The binder covers a surface made mostly of beta strand, with an adjoining loop and a tyrosine from a helix. This surface, rich in aromatic and other nonpolar side chains, belongs to a secreted protein from Actinomycetes, and the binder is a nanobody (VHH). Nothing here is measured: every structure and every outcome is a computed prediction.

Target sequence: MRKVTRLRRLGLVSAAVALGLATTPVAAYADGYDTPRSATVDGAGSTYAAGKAAAEQRARAAVLAVGHDCTPGQYDTFLTYMSPGGGTWVFRSTHQAMCVD

Starting design: DVQLVESGGGLVQPGGSLRLSCAASGDISSMALLGWYRQAPGKQRELVATIDSKGRTNYADSVKGRFTISRDNAKNTVYLQMNSLRPEDTAVYYCNAVRLDRYGNPSKYWGQGTLVTVSS

Predicted starting complex, target first:
Amino acid sequence: MRKVTRLRRLGLVSAAVALGLATTPVAAYADGYDTPRSATVDGAGSTYAAGKAAAEQRARAAVLAVGHDCTPGQYDTFLTYMSPGGGTWVFRSTHQAMCVD
Amino acid sequence: DVQLVESGGGLVQPGGSLRLSCAASGDISSMALLGWYRQAPGKQRELVATIDSKGRTNYADSVKGRFTISRDNAKNTVYLQMNSLRPEDTAVYYCNAVRLDRYGNPSKYWGQGTLVTVSS
């Protein structure tokens, strides 16, 4: 079941994009992907882009530390702080995904 | 270019309150981040508070619960309400704005500062 769900997940991601519909992607992951997980984590980088990426990567890692097999999910990421010299850019990212536990 | 001008600084007793204003020469509604920083004599400039375009805020631990950042997009003005002031809040307070261009490159704007002195 788990291997079939993973293959269906990969194929369903392609099918969801092809159909252009938002109504089925959650249902397509319903087999085993029943546990919602979320993490809010700060991340920083030496540039705006690097800080944003770091926060999102750390938030994904936090979700995956508990639920190792999760949908791609979504991110809400925003700038919280810039160091006065502009050398450090800090973001907060909330990642949400549906996981198999 | 956007110009930022702070006002509202002054001398106040410990436990008192002040409200700082930062007037912008341009539209602040699209700024990725607006904020207040401060610099005490002999120290580096430090974060006080930030507010983003959706109203989400962030505060330094030393001011959390005492200071409130807010914005009025119609007036192109950012505010810092400072309550329960302490001598360690004595500093020059600077307004800051971050704008992103269409390629995601940031531009930074600073005001000239307003002095806050908290002394008995």

Numbering runs sequentially along each chain, not by an antibody scheme. At the start, the binder's CDR1 and CDR2 loops meet the target's strand between D76 and Y81, its framework covers target Y81, M82 and P84, and CDR3 reaches target Y48, M82 and W89. Each trial modifies the best design so far and is compared with it. Substitutions carry forward only where stated.

## Trial 1: positions 33 and 56

Is predicted binding lost with L to A at position 33 and R to I at position 56?

Result: Yes, it declines sharply, and no reliable pose emerges. Binder L33 normally rests on target L79, T80 and Y81, while binder R56 forms a salt bridge with target D76 and lies against F78. Losing either set of contacts could be responsible.

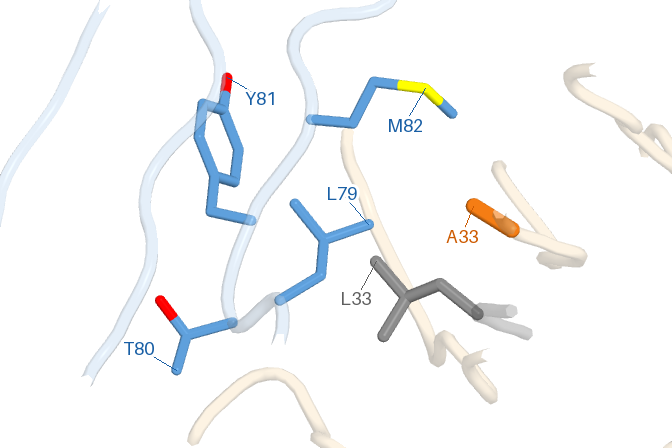
L to A at position 33 beside target L79 to M82, with the old side chain gray, the new one orange and target residues blue. Only one of the repeated predictions is pictured each time, with dashes for its possible hydrogen bonds; some don't hold up in repeat predictions, and the text doesn't count them.

## Trial 2: position 104

What is the predicted binding consequence of G to P at position 104?

Result: None. Proline in CDR3 settles against target Y48, which glycine only grazes, and binder V98 picks up target M82. These added contacts bring no clear benefit.

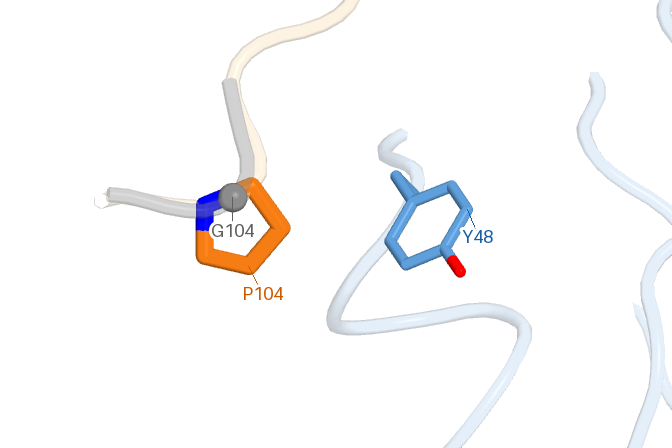
G to P at position 104, beside target Y48.

## Trial 3: positions 32 and 98

Is the modelled interaction likely to be reinforced by A to I at position 32 and V to I at position 98?

Result: Yes, likely reinforced, and both substitutions carry forward. Binder I32 reaches target Y48, where alanine has no steady contact. Binder I98 keeps valine's contact with target W89 and adds M82. Larger nonpolar side chains plausibly fill the space better, though this trial cannot divide the credit.

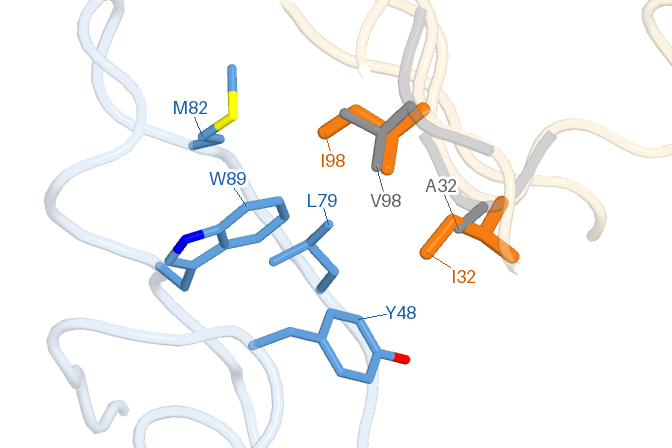
A to I at position 32 and V to I at position 98, with target Y48, L79, M82 and W89.

## Trial 4: position 52

Is predicted binding lost with D to S at position 52?

Result: Yes, it declines. The CDR2 aspartate only brushes target F78, and serine has no steady partner on the target. So small a contact change does not explain the decline.

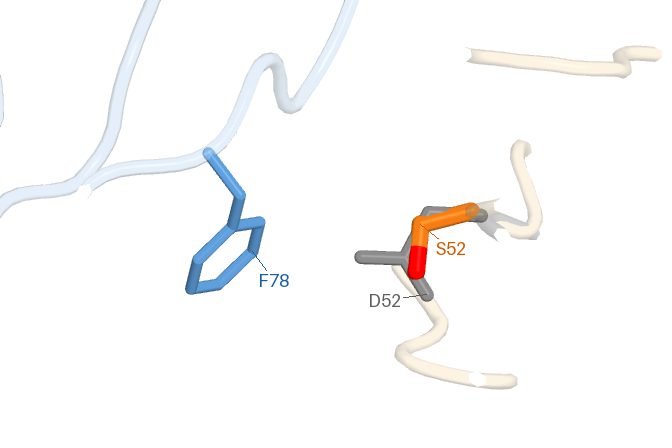
D to S at position 52, beside target F78.

## Trial 5: positions 33 and 96

What verdict describes the predicted binding effect of L to A at position 33 with N to Q at position 96?

Result: Decline. Binder L33 sits against target L79 and T80, whereas alanine scarcely reaches L79. At position 96, both amides merely graze target M82. Lost packing at 33 is the likelier cause, but it is not isolated.

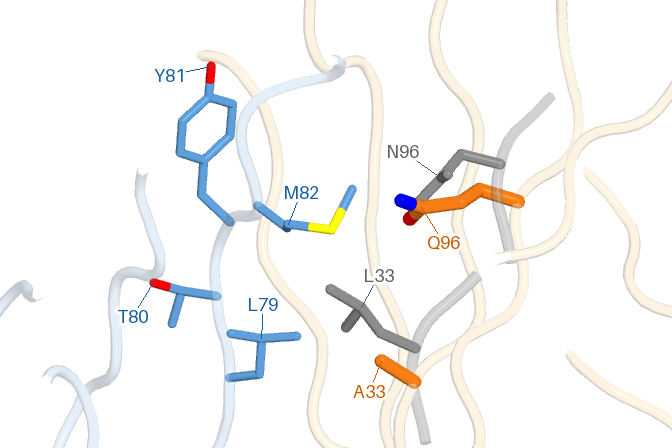
L to A at position 33 and N to Q at position 96, with target L79 to M82.

## Trial 6: position 108

Is the modelled interaction likely to be reinforced by K to Q at position 108?

Result: No, likely undermined. Lysine's long chain lies against target M82 and W89, while glutamine keeps only M82. Binder P106 also loses target Y48, so the cost may involve a wider loosening of CDR3.

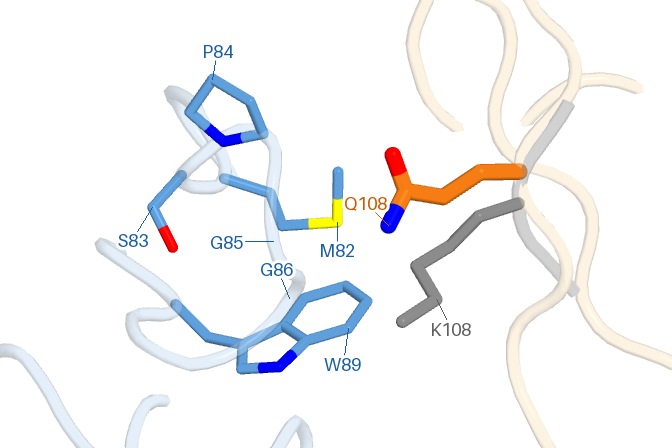
K to Q at position 108, with target M82 to G86 and W89.

## Trial 7: positions 52 and 96

Is predicted binding lost with D to V at position 52 and N to K at position 96?

Result: Yes, it declines steeply, and the binder cannot be placed with confidence. Binder D52 and N96 only skim target F78 and M82, respectively, so their contacts explain little. Removing a negative charge or putting a positive one near methionine might contribute.

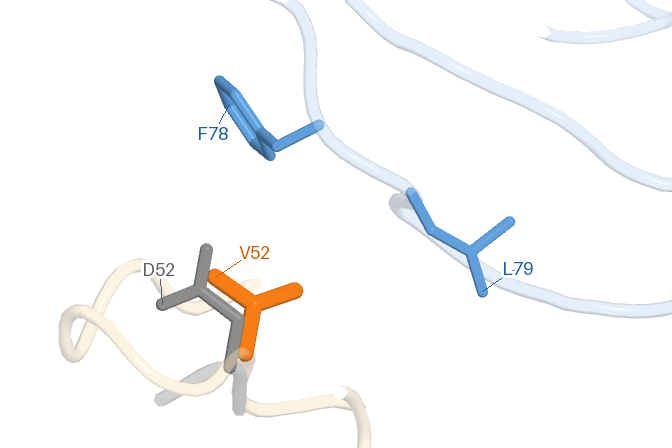
D to V at position 52 near target F78 and L79, with the variant laid onto the earlier design's pose.

## Trial 8: positions 32 and 33

What is predicted for binding with I to D at position 32 and L to V at position 33?

Result: Decline. Aspartate gives up isoleucine's contact with target Y48, and valine keeps target L79 but loses T80. A charge beside a nonpolar patch and a shorter reach toward the strand are both possible causes.

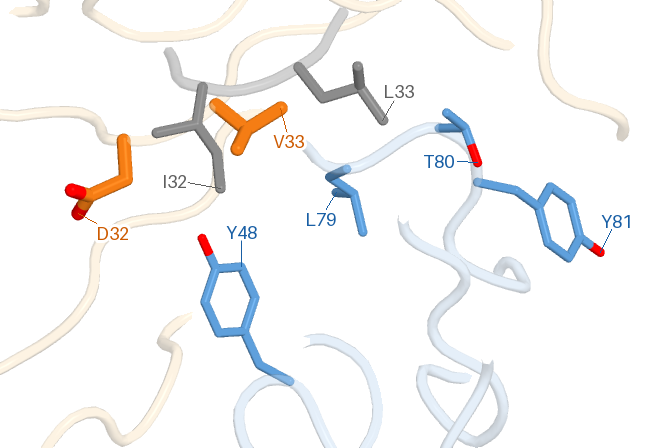
I to D at position 32 and L to V at position 33, with target Y48 and L79 to Y81.

## Trial 9: position 32

Is the modelled interaction likely to be reinforced by I to V at position 32?

Result: No, likely left as is. The shorter valine has no steady hold on target Y48, so isoleucine's contact there seems dispensable. This hints that binder I98 matters more in trial 3.

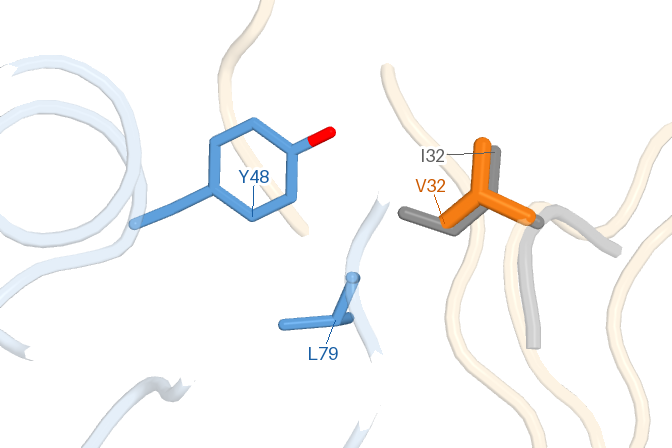
I to V at position 32, near target Y48 and L79.

## Trial 10: position 56

Is predicted binding lost with R to Y at position 56?

Result: Yes, it declines. Tyrosine still leans on target F78 but, being uncharged, cannot replace arginine's salt bridge to target D76. Binder K54 pairs with that aspartate instead, apparently without making up the loss.

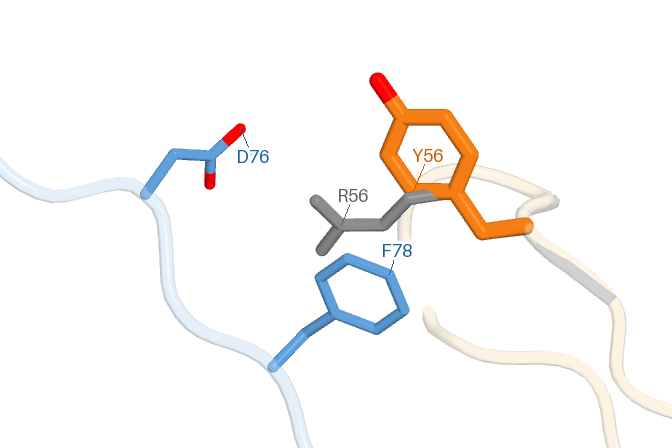
R to Y at position 56, with target D76 and F78.

## Trial 11: positions 96 and 108

Which word sums up the predicted binding effect of N to L at position 96 with K to A at position 108?

Result: Improvement. Both substitutions carry forward. Leucine, like asparagine, only brushes target M82, while alanine keeps M82 and gives up lysine's contact with target W89. The contacts do not explain the gain, though less polar surroundings may suit the methionine.

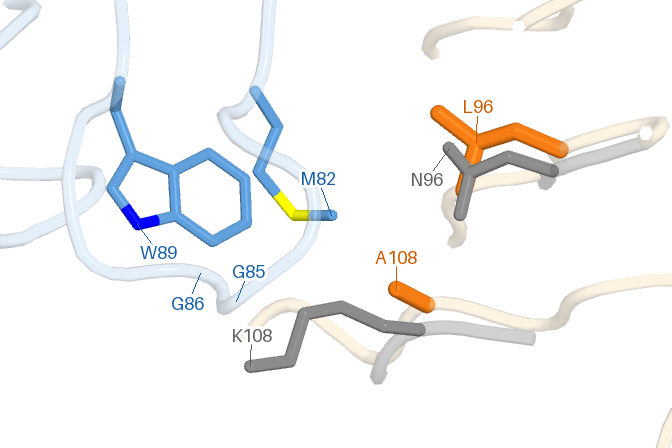
N to L at position 96 and K to A at position 108, with target M82, G85, G86 and W89.

## Trial 12: position 33

Is the modelled interaction likely to be reinforced by L to F at position 33?

Result: No, likely unchanged. Phenylalanine adds target Y81 to leucine's L79 and T80 contacts, and binder K54 gains a salt bridge to target D76. However, binder T50 and N58 lose hydrogen bonds to the target's T80 backbone, and binder Y37 loses target Y81. Gains and losses may cancel.

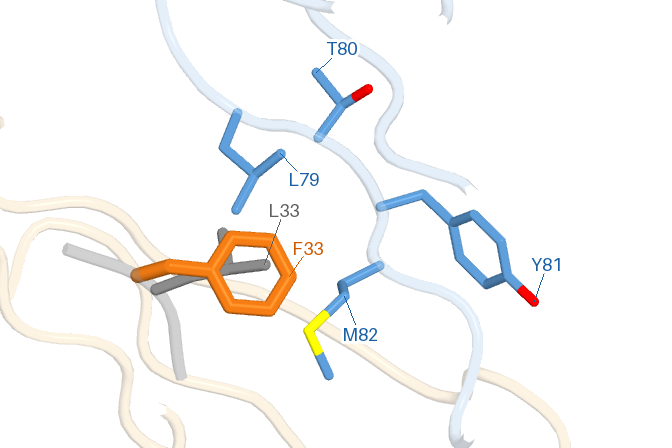
L to F at position 33, with target L79 to M82.

## Trial 13: positions 52 and 56

Is predicted binding lost with D to R at position 52 and R to Y at position 56?

Result: Yes, it declines greatly. Both new side chains press on target F78, and tyrosine hydrogen-bonds to target R92. Yet the salt bridge to target D76 disappears, as does binder N58's packing against target T80. The drop exceeds that for tyrosine alone, suggesting that replacing binder D52 adds harm.

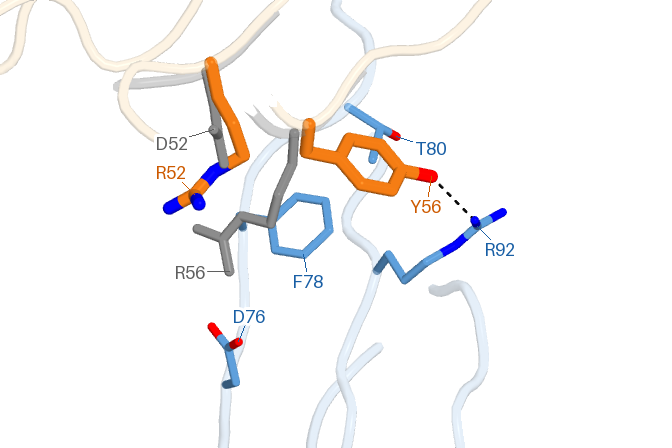
D to R at position 52 and R to Y at position 56, with target D76, F78, T80 and R92.

## Trial 14: positions 98 and 106

What is the predicted binding consequence of I to F at position 98 and P to F at position 106?

Result: Decline, and a large one. Binder position 98 keeps target M82 but loses W89. Position 106 keeps target W89 but trades Y48 for M82, G85 and G86. Despite new contacts at binder L33 and N58, framework Y37 and R45 leave target P84, and N58 loses its bond to the target's T80 backbone. Two bulky rings may push the binder out of position.

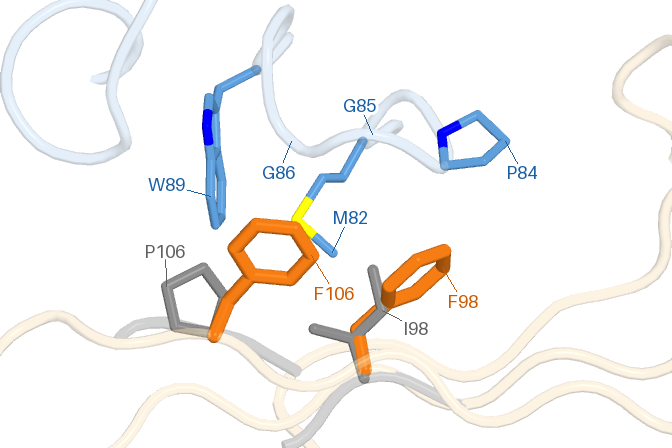
I to F at position 98 and P to F at position 106 near target M82, P84 and W89, with the old binder laid onto the new pose.

## Trial 15: position 33

Is the modelled interaction likely to be reinforced by L to E at position 33?

Result: No, likely severely undermined. Glutamate retains leucine's contact with target L79 but loses T80. Valine shows the same contact loss in trial 8 with a smaller decline, so burying a charge here is probably the greater problem.

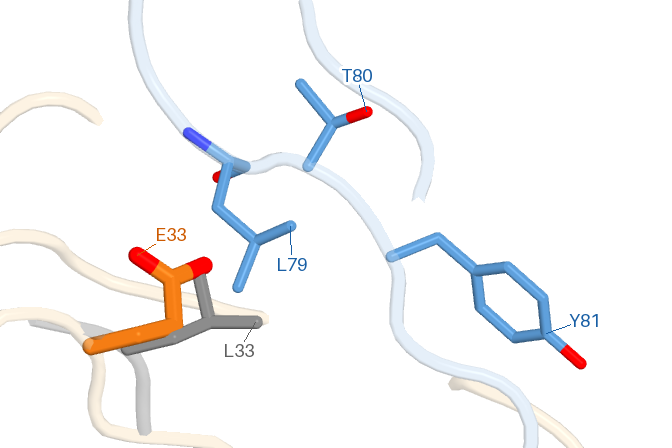
L to E at position 33, with target L79, T80 and Y81.

## Trial 16: position 58

Is predicted binding lost with N to Y at position 58?

Result: No, it is gained, and the substitution carries forward. Tyrosine gives up asparagine's hydrogen bond to the target's T80 backbone but lies across both T80 and Y81. Target Y81 also gains binder T50 as a partner while losing binder Y37. Broader aromatic packing seems to outweigh the lost bond.

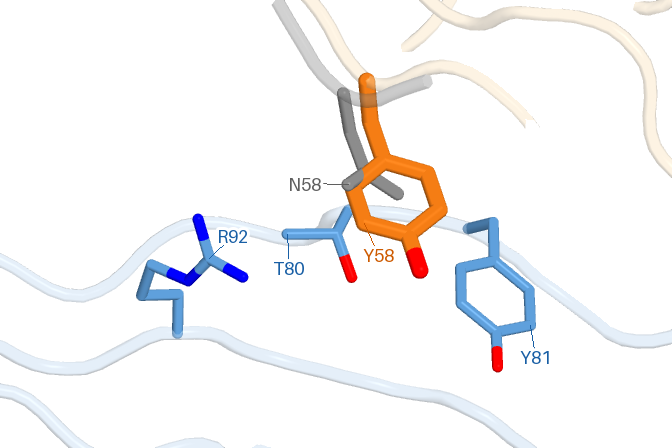
N to Y at position 58, with target T80, Y81 and R92.

## Trial 17: positions 56 and 100

What verdict describes the predicted binding effect of R to L at position 56 with L to E at position 100?

Result: Decline, a steep one, with no trustworthy pose. Leucine cannot reproduce binder R56's salt bridge to target D76, and glutamate puts a charge where binder L100 meets target Y48. Either or both could be responsible.

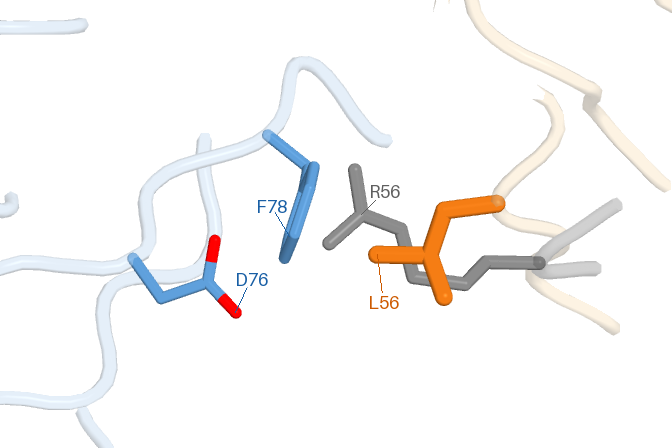
R to L at position 56, with target D76 and F78.

## What this target wants

The best design overall comes from trial 16 and is predicted to bind far better than the start, with a confidently modelled interface. Its new residues are I32, Y58, L96, I98 and A108.

Final design: DVQLVESGGGLVQPGGSLRLSCAASGDISSMILLGWYRQAPGKQRELVATIDSKGRTYYADSVKGRFTISRDNAKNTVYLQMNSLRPEDTAVYYCLAIRLDRYGNPSAYWGQGTLVTVSS

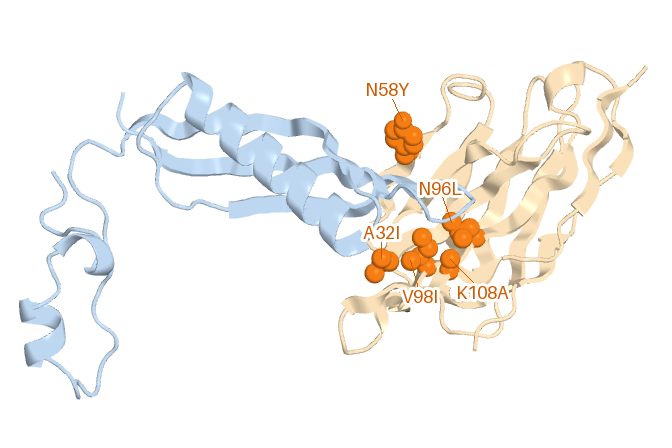
The whole final complex, with the target pale blue, the binder pale orange and side chains that differ from the start as orange spheres.

Along the target's strand, the predictions favor a sizeable nonpolar side chain, leucine or phenylalanine, at binder position 33 against target L79 and T80, and tyrosine at 58 over target T80 and Y81. They favor arginine at 56, pairing with target D76, and aspartate at 52, for reasons the contacts leave unclear.

Around target M82 and W89, they favor nonaromatic, nonpolar binder residues: I98, P106, and the pair L96 and A108, both of which rest on M82 in the final model. Binder L100 and P106 cover target Y48, while position 32 accepts isoleucine or valine. Binder Y37 and T50 hydrogen-bond to the target's backbone, L47 meets target Y81, and R45 and W110 meet target P84, though no trial tests these positions.

The predictions argue against a negative charge at binder position 33 and against losing the salt bridge at 56. Less certainly, because the evidence comes from paired substitutions, they disfavor shortening 33, adding charge at 32, 96 or 100, and placing bulky rings at both 98 and 106.